The binder covers one face of a small helical repeat protein, where greasy and aromatic side chains from neighbouring helices lie beside a loop and a few charged or polar residues. The target is the TPR repeat-containing protein from Methanohalophilus, possibly one domain of it; TPR repeats are helical hairpins that often serve as docking surfaces for other proteins. The binder is a nanobody. Every structure and every binding outcome in these notes comes from a prediction model, and nothing here is measured.

Target sequence: MEGMAAEKWFQLGFHAEYPEDKIRCYSRVLEVEKDSLIWDNEAIALVWTNKGIAHSDLTEYQEAIRCFDHALELDGNNPDIWYNRGIVYS

Starting nanobody sequence: QVQLQESGGGLVEAGGSLRLSCLGSGLTSNFYFMGWFRQAPGKEREFVASIFSNFGLTNYADSVKGRFTISRDNAKNTVYLQMSSLKPEDTAVYYCAGGTPSGRDVWGQGTQVTVSS

Folding the sequences together gives this model.
């Protein structure tokens, strides 16, 4: 069956205009993707990355770094995540 | 540079069908998430359908469930929206959008769908 709850929250976050709404939606994805057999580590890392970017847009840099570190735990050799993490310090 | 291009829009009678296509292009077109959104005149843009590339998981707005089908050809980096049983309220500009591994969103220019009664 579709992971409709997690996917619904993801598309809402993707489409949301404001970073606060993106954070709320992506946080819900991370809470409700309990059937992780459908959501692989790379997809979950992408959700953490997008949440981190939204935090960075709000200048919440400590929170952004924590999100990117979660993403790196799941996809540790991904240069895009390292790049996003590096931007926070610039 | 990564780009998305929609095609397949047009004028169709109520009850009819259309198939929209969204072609990704660029040096490294690698969308983990692709979706269709639409905007009717005077309304906010709304979600229609989405698909994750890695496991094919789909999601649909309630207003289109059972009438529209999203699908993806990863080899062609193309996503499709098969629209059936079209209604005048489906009239809108349809946009394709995708999420990349870097977290950047890419949006197409849109294709007009007009459903006459």
């Amino acid at each position: 069956m579709e992971g409709m709850a997690a996917e619904k929250w993801f598309q809402l976050g993707f489409h949301a205009e404001y970073p606060e709404d993106k954070i709320r939606c992506y946080s819900r994805v991370l809470e409700v993707e309990k059937d992780s057999l459908i959501w692989d580590n790379e997809a979950i890392a992408l959700v953490w990355t997008n949440k981190g970017i939204a935090h960075s847009d709000l200048t919440e840099y400590q929170e952004a770094i924590r999100c990117f570190d979660h993403a790196l735990e799941l996809d540790g050799n991904n240069p895009d995540i390292w790049y996003n993490r590096g931007i926070v310090y610039s | 540079q990564v780009q998305l291009q929609e095609s397949g829009g047009g004028l169709v009678e109520a009850g009819g069908s259309l198939r929209l296509s969204c072609l990704g292009s660029g040096l490294t077109s690698n969308f983990y998430f692709m979706g269709w959104f639409r905007q009717a005149p005077g309304k906010e843009r709304e979600f229609v359908a989405s698909i994750f590339s890695n496991f094919g998981l789909t999601n649909y707005a309630d207003s289109v469930k059972g009438r529209f089908t999203i699908s993806r050809d990863n080899a062609k980096n193309t996503v499709y929206l098969q629209m059936s049983s079209l209604k005048p309220e489906d009239t809108a500009v349809y946009y394709c959008a995708g999420g990349t591994p870097s977290g950047r969103d890419v949006w197409g220019q849109g294709t007009q769908v007009t459903v006459s009664s």

Numbering runs sequentially along each chain, so the nanobody positions do not follow an antibody scheme. In the starting model, binder F33 (CDR1) sits against target F10, Q11 and F14, and binder F52 (CDR2) covers E7, F10 and W39. Binder F55 and L57, also in CDR2, reach I38. From CDR3, S102 rests on D80 and makes a backbone hydrogen bond to N84. The framework helps too: F37 and W107 contact F14 and H15, and R45 hydrogen-bonds to H15.

The first mutant carries Y32F. When Y32F is introduced into the best design so far, binding to the target is predicted to be improved. Position 32 is in CDR1, where the tyrosine touches only target L46; the phenylalanine reaches W39, A43 and L46. Losing a polar hydroxyl probably suits this apolar patch. Elsewhere, binder N54 gains a side-chain hydrogen bond to the backbone of I38, while F55 gives up W39 and A43. F32 is carried forward.

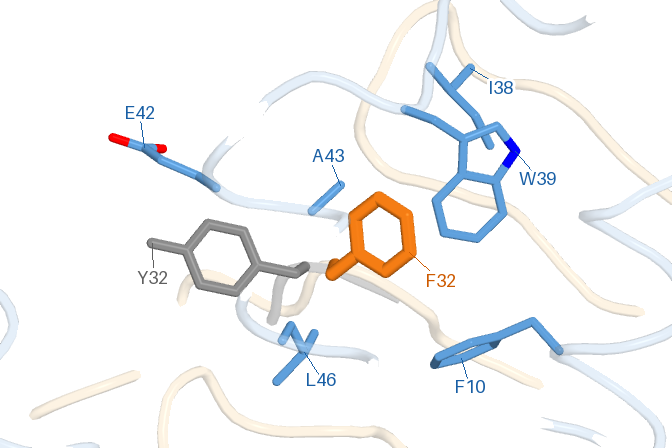
Close-up of Y32F, old side chain gray, new one orange, with target residues F10, I38, W39, E42, A43 and L46 in blue. Throughout, dashed lines are the polar contacts of just the one model drawn; the text follows the consensus of the predictions, so the two can differ.

The next mutant pairs F33Y in CDR1 with L57M in CDR2. With both in place, the target is predicted to be engaged far worse than by the best design so far. The contacts don't show why: Y33 still covers F10, Q11 and F14, and M57 still meets E7 and I38. The added hydroxyl among phenylalanines may be a cost, but the pair cannot be separated. Both are dropped.

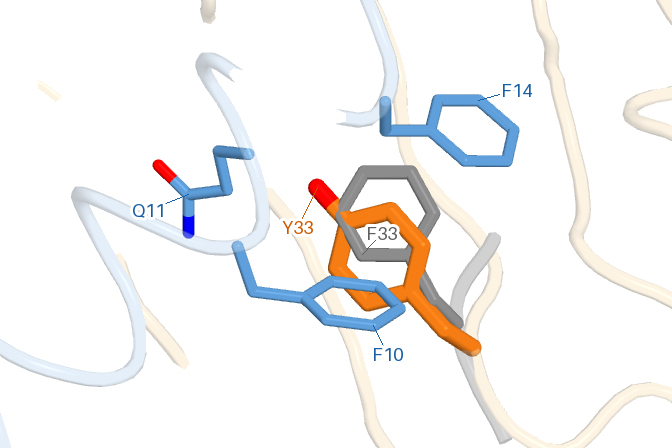
Close-up of F33Y with target residues F10, Q11 and F14.

Quick pass on F55P/G98R: the pair seems to hurt binding, by prediction. In CDR2, F55 rests on target L37 and I38, and P55 keeps only I38. In CDR3, residue 98 grazes F14 before and after. The smaller proline offers less greasy surface, which may matter, but arginine at 98 could equally be to blame. The best design so far keeps F55 and G98.

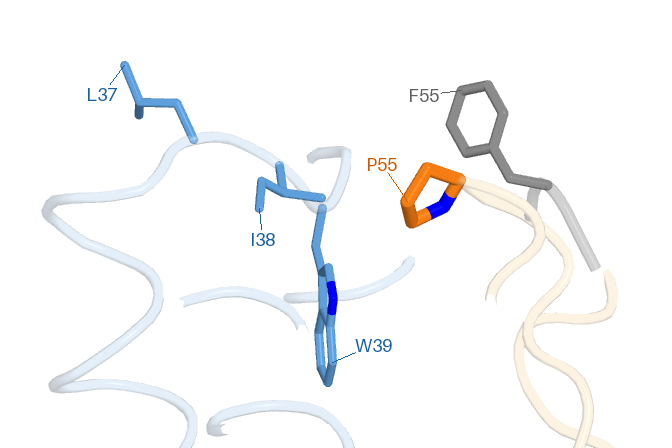
Close-up of F55P with target residues L37, I38 and W39.

Now L57Y in CDR2 comes together with G98H in CDR3. When L57Y/G98H is introduced into the best design so far, binding to the target is predicted to be greatly weakened. L57 normally lies on E7 and I38, and G98 just brushes F14; in the mutant the model cannot place either new side chain with confidence. Both add bulk, so crowding is a plausible cause, with no way to say at which position. Neither is kept.

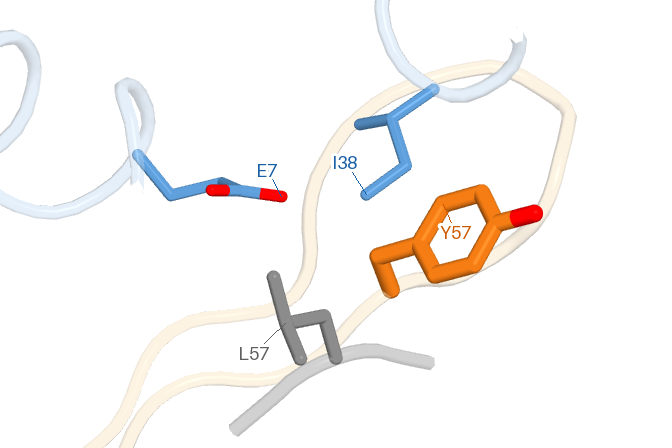
Close-up of L57Y with target residues E7 and I38.

G99R changes a single CDR3 glycine. With G99R in place, the target is predicted to be engaged far worse than by the best design so far. The glycine makes only slight contact with F14, and the arginine has no reliable position at the interface. A long, charged side chain is probably a poor match for the phenylalanine surface here. G99 stays.

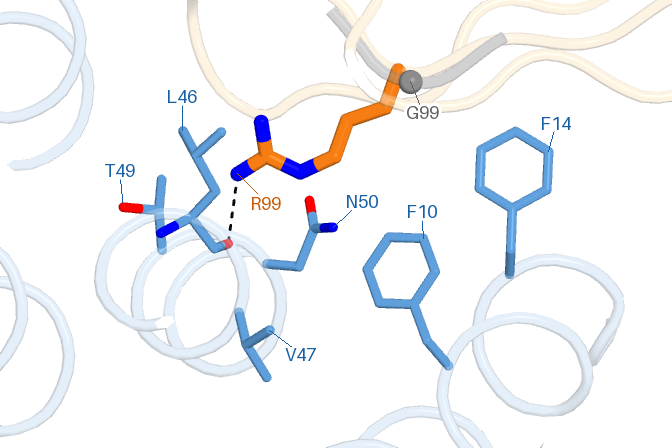
Close-up of G99R with target residues F10, F14, L46, V47, T49 and N50.

Quick pass on F52I, in CDR2: it seems to hurt binding badly, by prediction. F52 spans E7, F10, I38 and W39 on the target, whereas I52 is not confidently placed against any of them. Isoleucine is greasy too, so the loss probably reflects the missing aromatic ring and its broad surface. F52 stays.

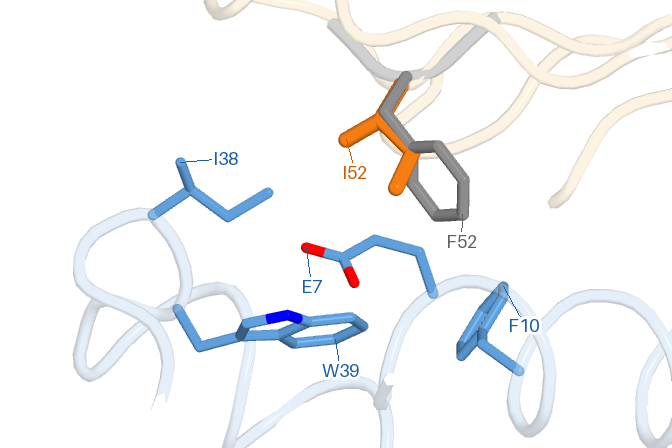
Close-up of F52I with target residues E7, F10, I38 and W39.

The next mutant joins N54S in CDR2 to G98D in CDR3. When N54S/G98D is introduced into the best design so far, binding to the target is predicted to be much weakened. N54 rests on I38 and hydrogen-bonds to its backbone through its side chain; the mutant gives no trustworthy placement for S54 or D98. Serine is shorter, and aspartate brings a charge close to F14, so either could contribute. Both are set aside.

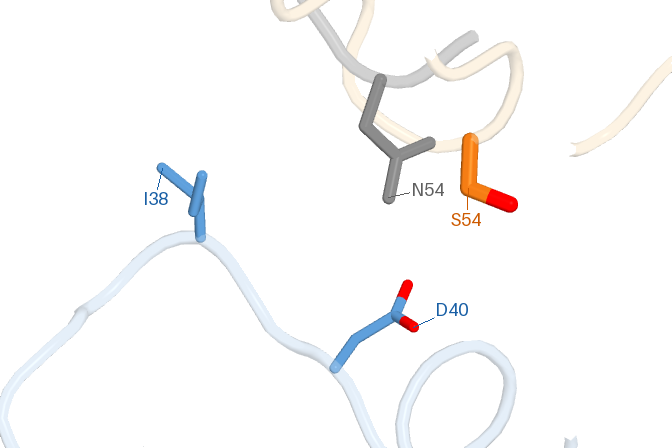
Close-up of N54S with target residues I38 and D40.

F33Y returns, this time with N54R. With F33Y/N54R in place, the target is predicted to be engaged far worse than by the best design so far. The contacts of F33 with F10, Q11 and F14, and those of N54 with I38, have no confident replacement. F33Y is common to two poor mutants, which casts suspicion on its hydroxyl, though it has never been tried alone. Neither mutation is carried forward.

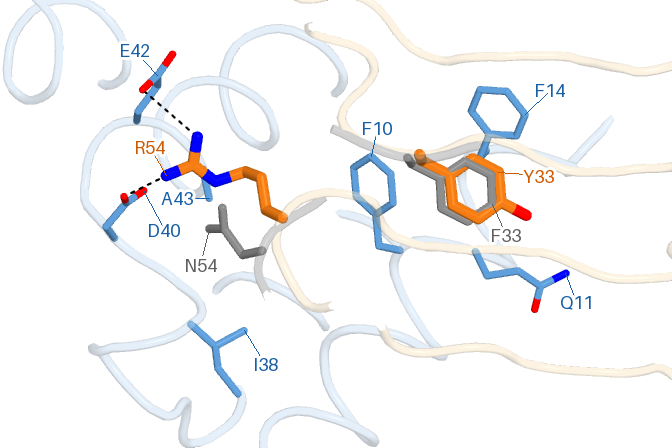
Close-up of F33Y/N54R with target residues F10, Q11, F14, I38, D40, E42 and A43.

Quick pass on G99N, back in CDR3: it seems to help binding by a large margin, by prediction. Where the glycine only skims F14, N99 lies against F10 and F14 and hydrogen-bonds to N50. Asparagine is compact, polar and uncharged, so it can probably serve both the greasy and the polar neighbours in a way the arginine could not. Framework W107 also regains H15. N99 is carried forward.

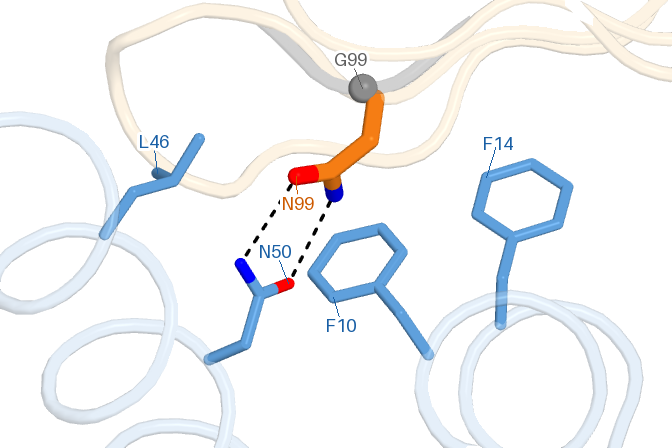
Close-up of G99N with target residues F10, F14, L46 and N50.

The next mutant combines N54R in CDR2 with P101Y in CDR3. When N54R/P101Y is introduced into the best design so far, binding to the target is predicted to be improved. N54's hydrogen bond to the I38 backbone gives way to R54 resting on I38 and forming a salt bridge with D40. P101 has only a faint touch on L46, while Y101 lies against E42. Opposite charges at 54 and D40 are an attractive explanation, but the gain belongs to the pair. Both are carried forward.

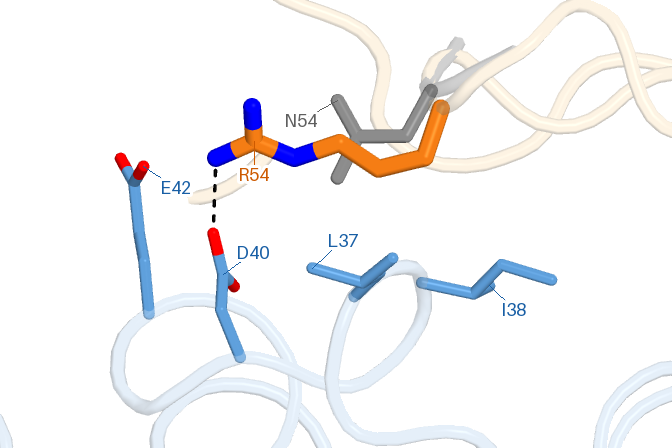
Close-up of N54R with target residues L37, I38, D40 and E42.

G98V tests the CDR3 glycine by itself. With G98V in place, the target is predicted to be engaged worse than by the best design so far. Glycine and valine alike make only slight contact with F14, so the contacts leave the drop unexplained. Perhaps the loop simply has no room for a side chain here. G98 stays.

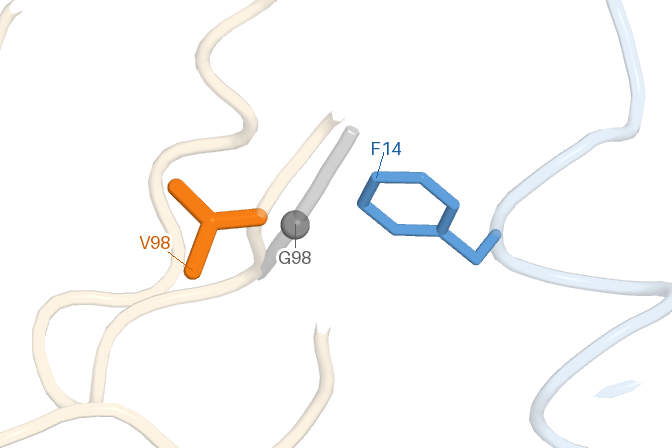
Close-up of G98V with target residue F14.

Quick pass on F55D, in CDR2: it seems binding-neutral, by prediction. F55 covers L37 and I38, and D55 hardly meets them. Trading a greasy ring for a charge at no predicted cost suggests that this contact contributes little. The best design so far keeps F55.

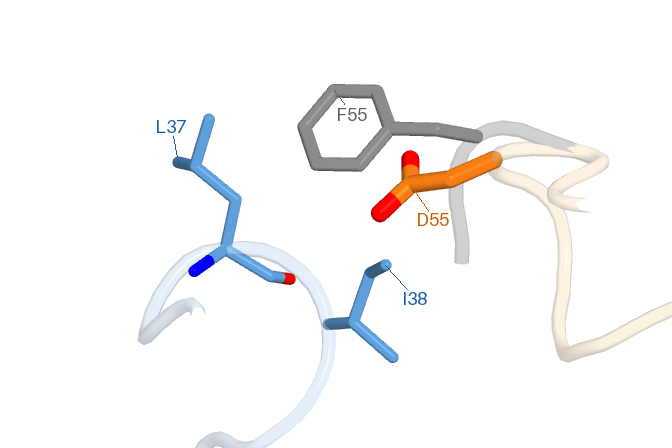
Close-up of F55D with target residues L37 and I38.

F32L revisits CDR1. When F32L is introduced into the best design so far, binding to the target is predicted to be weakened. F32 touches F10, W39, A43 and L46; L32 keeps all of these except W39. Leucine is apolar but not aromatic, so the missing ring against the tryptophan is the likely cost. F32 stays.

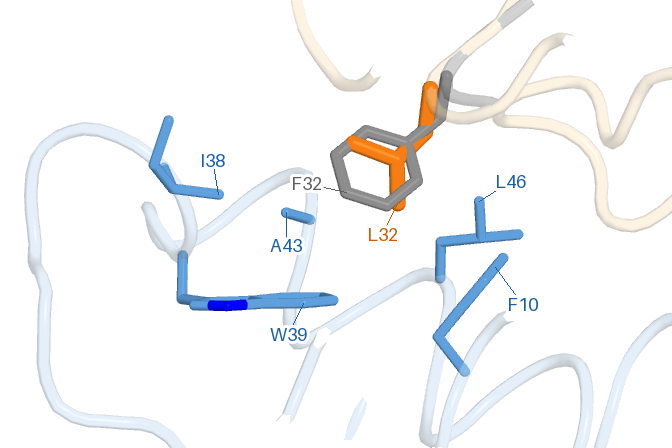
Close-up of F32L with target residues F10, I38, W39, A43 and L46.

F55Y puts a hydroxyl on the CDR2 ring. With F55Y in place, the target is predicted to be engaged about as well as by the best design so far. Y55 meets the same L37 and I38 as F55 does, and the extra polar group seems to be tolerated at this position. F55 is retained.

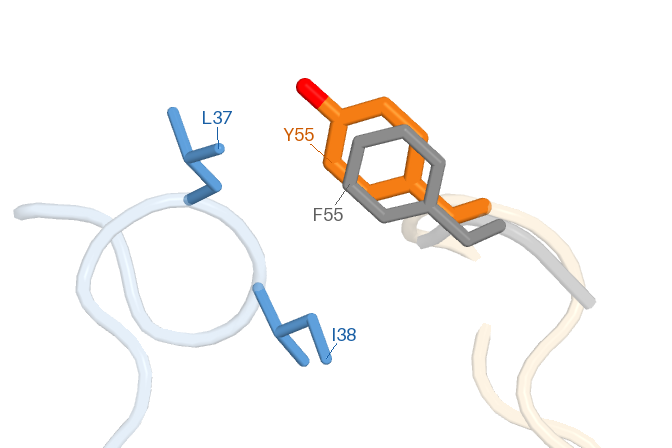
Close-up of F55Y with target residues L37 and I38.

Quick pass on R54Y, also in CDR2: it seems binding-neutral, by prediction. R54's salt bridge with D40 and its contact with I38 are exchanged for a hydrogen bond to D40 and packing against D40 and A43. Around it, F55 gains W39 and A43, while Y101 loses E42. The gains and losses probably offset each other. R54 remains.

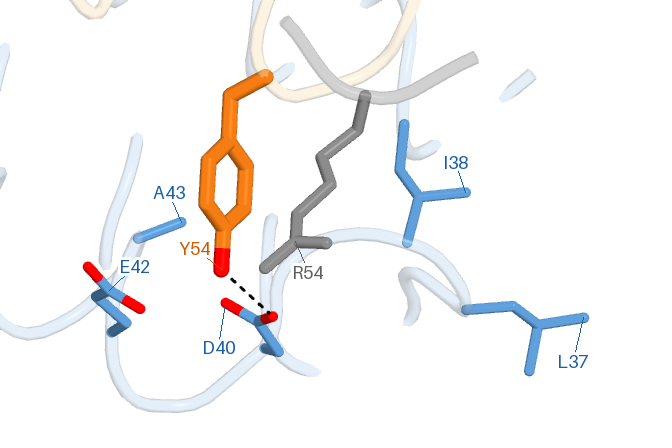
Close-up of R54Y with target residues L37, I38, D40, E42 and A43.

G98L places a larger greasy side chain in CDR3. When G98L is introduced into the best design so far, binding to the target is predicted to be weakened. L98 gets no more from F14 than the glycine does, while F52 swaps W39 for I38 and W107 loses H15. The added bulk may disturb its neighbours. G98 stays.

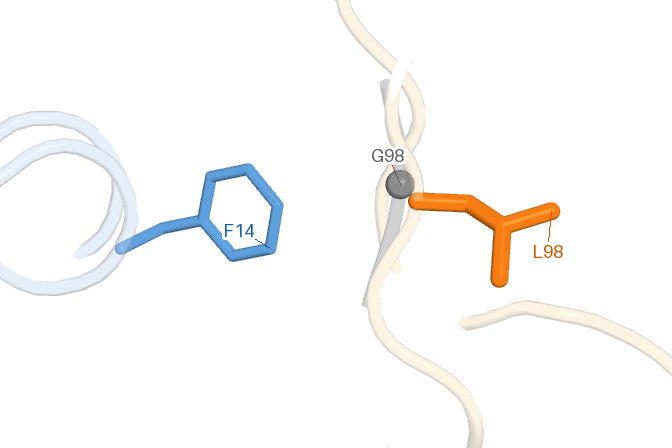
Close-up of G98L with target residue F14.

S102Y enlarges a CDR3 serine. With S102Y in place, the target is predicted to be engaged worse than by the best design so far. Both residues contact D80, but the backbone hydrogen bond from position 102 to N84 disappears with the tyrosine. The larger side chain probably costs the loop that bond. S102 stays.

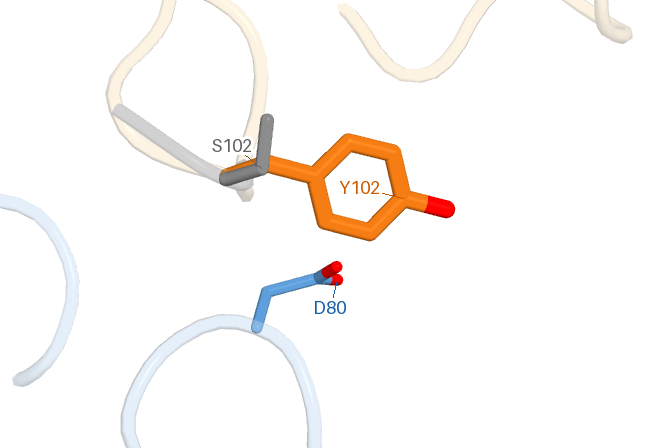
Close-up of S102Y with target residue D80.

Quick pass on Y101H, in CDR3: it seems binding-neutral, by prediction. Y101 lies against E42, and H101 only grazes L46. The E42 contact therefore appears to carry little weight. Y101 is kept.

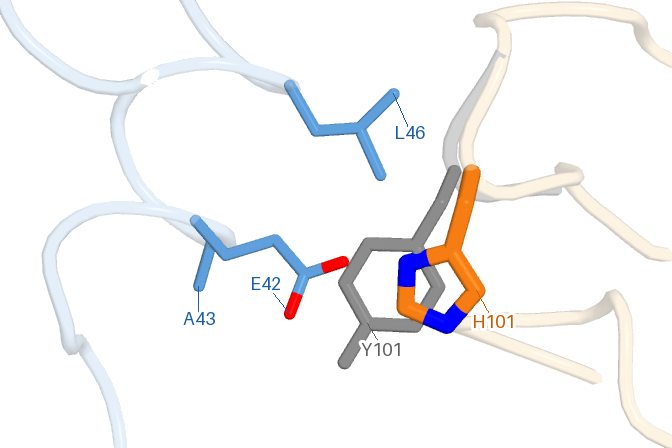
Close-up of Y101H with target residues E42, A43 and L46.

The best design overall is the mutant carrying Y32F, G99N, N54R and P101Y, predicted to bind far better than the starting nanobody.

Final nanobody sequence: QVQLQESGGGLVEAGGSLRLSCLGSGLTSNFFFMGWFRQAPGKEREFVASIFSRFGLTNYADSVKGRFTISRDNAKNTVYLQMSSLKPEDTAVYYCAGNTYSGRDVWGQGTQVTVSS

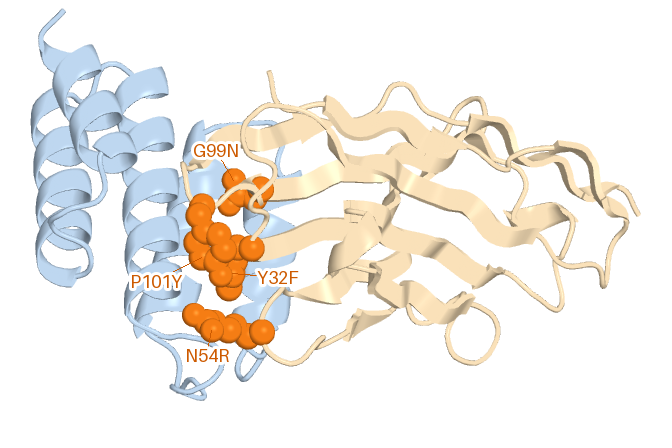
The whole final complex, target pale blue and binder pale orange, with the side chains that differ from the start as orange spheres.

Taken together, the predictions favor a binder that lays flat aromatic side chains over the target's greasy surface around F10, F14, W39 and L46. Phenylalanine does best at 32, ahead of tyrosine and leucine, and F52 does not yield to isoleucine. F33 also looks best left alone, though its tyrosine was only tried alongside other mutations.

In CDR3, position 99 wants something compact, polar and uncharged that can reach N50: asparagine is strongly favored, arginine strongly disfavored. Position 98 is best left as glycine, since valine and leucine each weaken predicted binding alone, and the charged or bulky choices appear only in pairs that fail. S102 is worth keeping for its backbone bond to N84.

Near D40, arginine and tyrosine at 54 are predicted to serve equally well, but how much either gains over asparagine is unsettled, because N54R succeeds only together with P101Y. Position 101 accepts tyrosine or histidine. Position 55 is forgiving, taking phenylalanine, tyrosine or aspartate, so it is a poor place to look for gains. L57 remains an open question, as both of its replacements come in failing pairs. The framework contacts to F14 and H15, and the salt bridge from binder D105 to K22 in the final model, are untested and best preserved.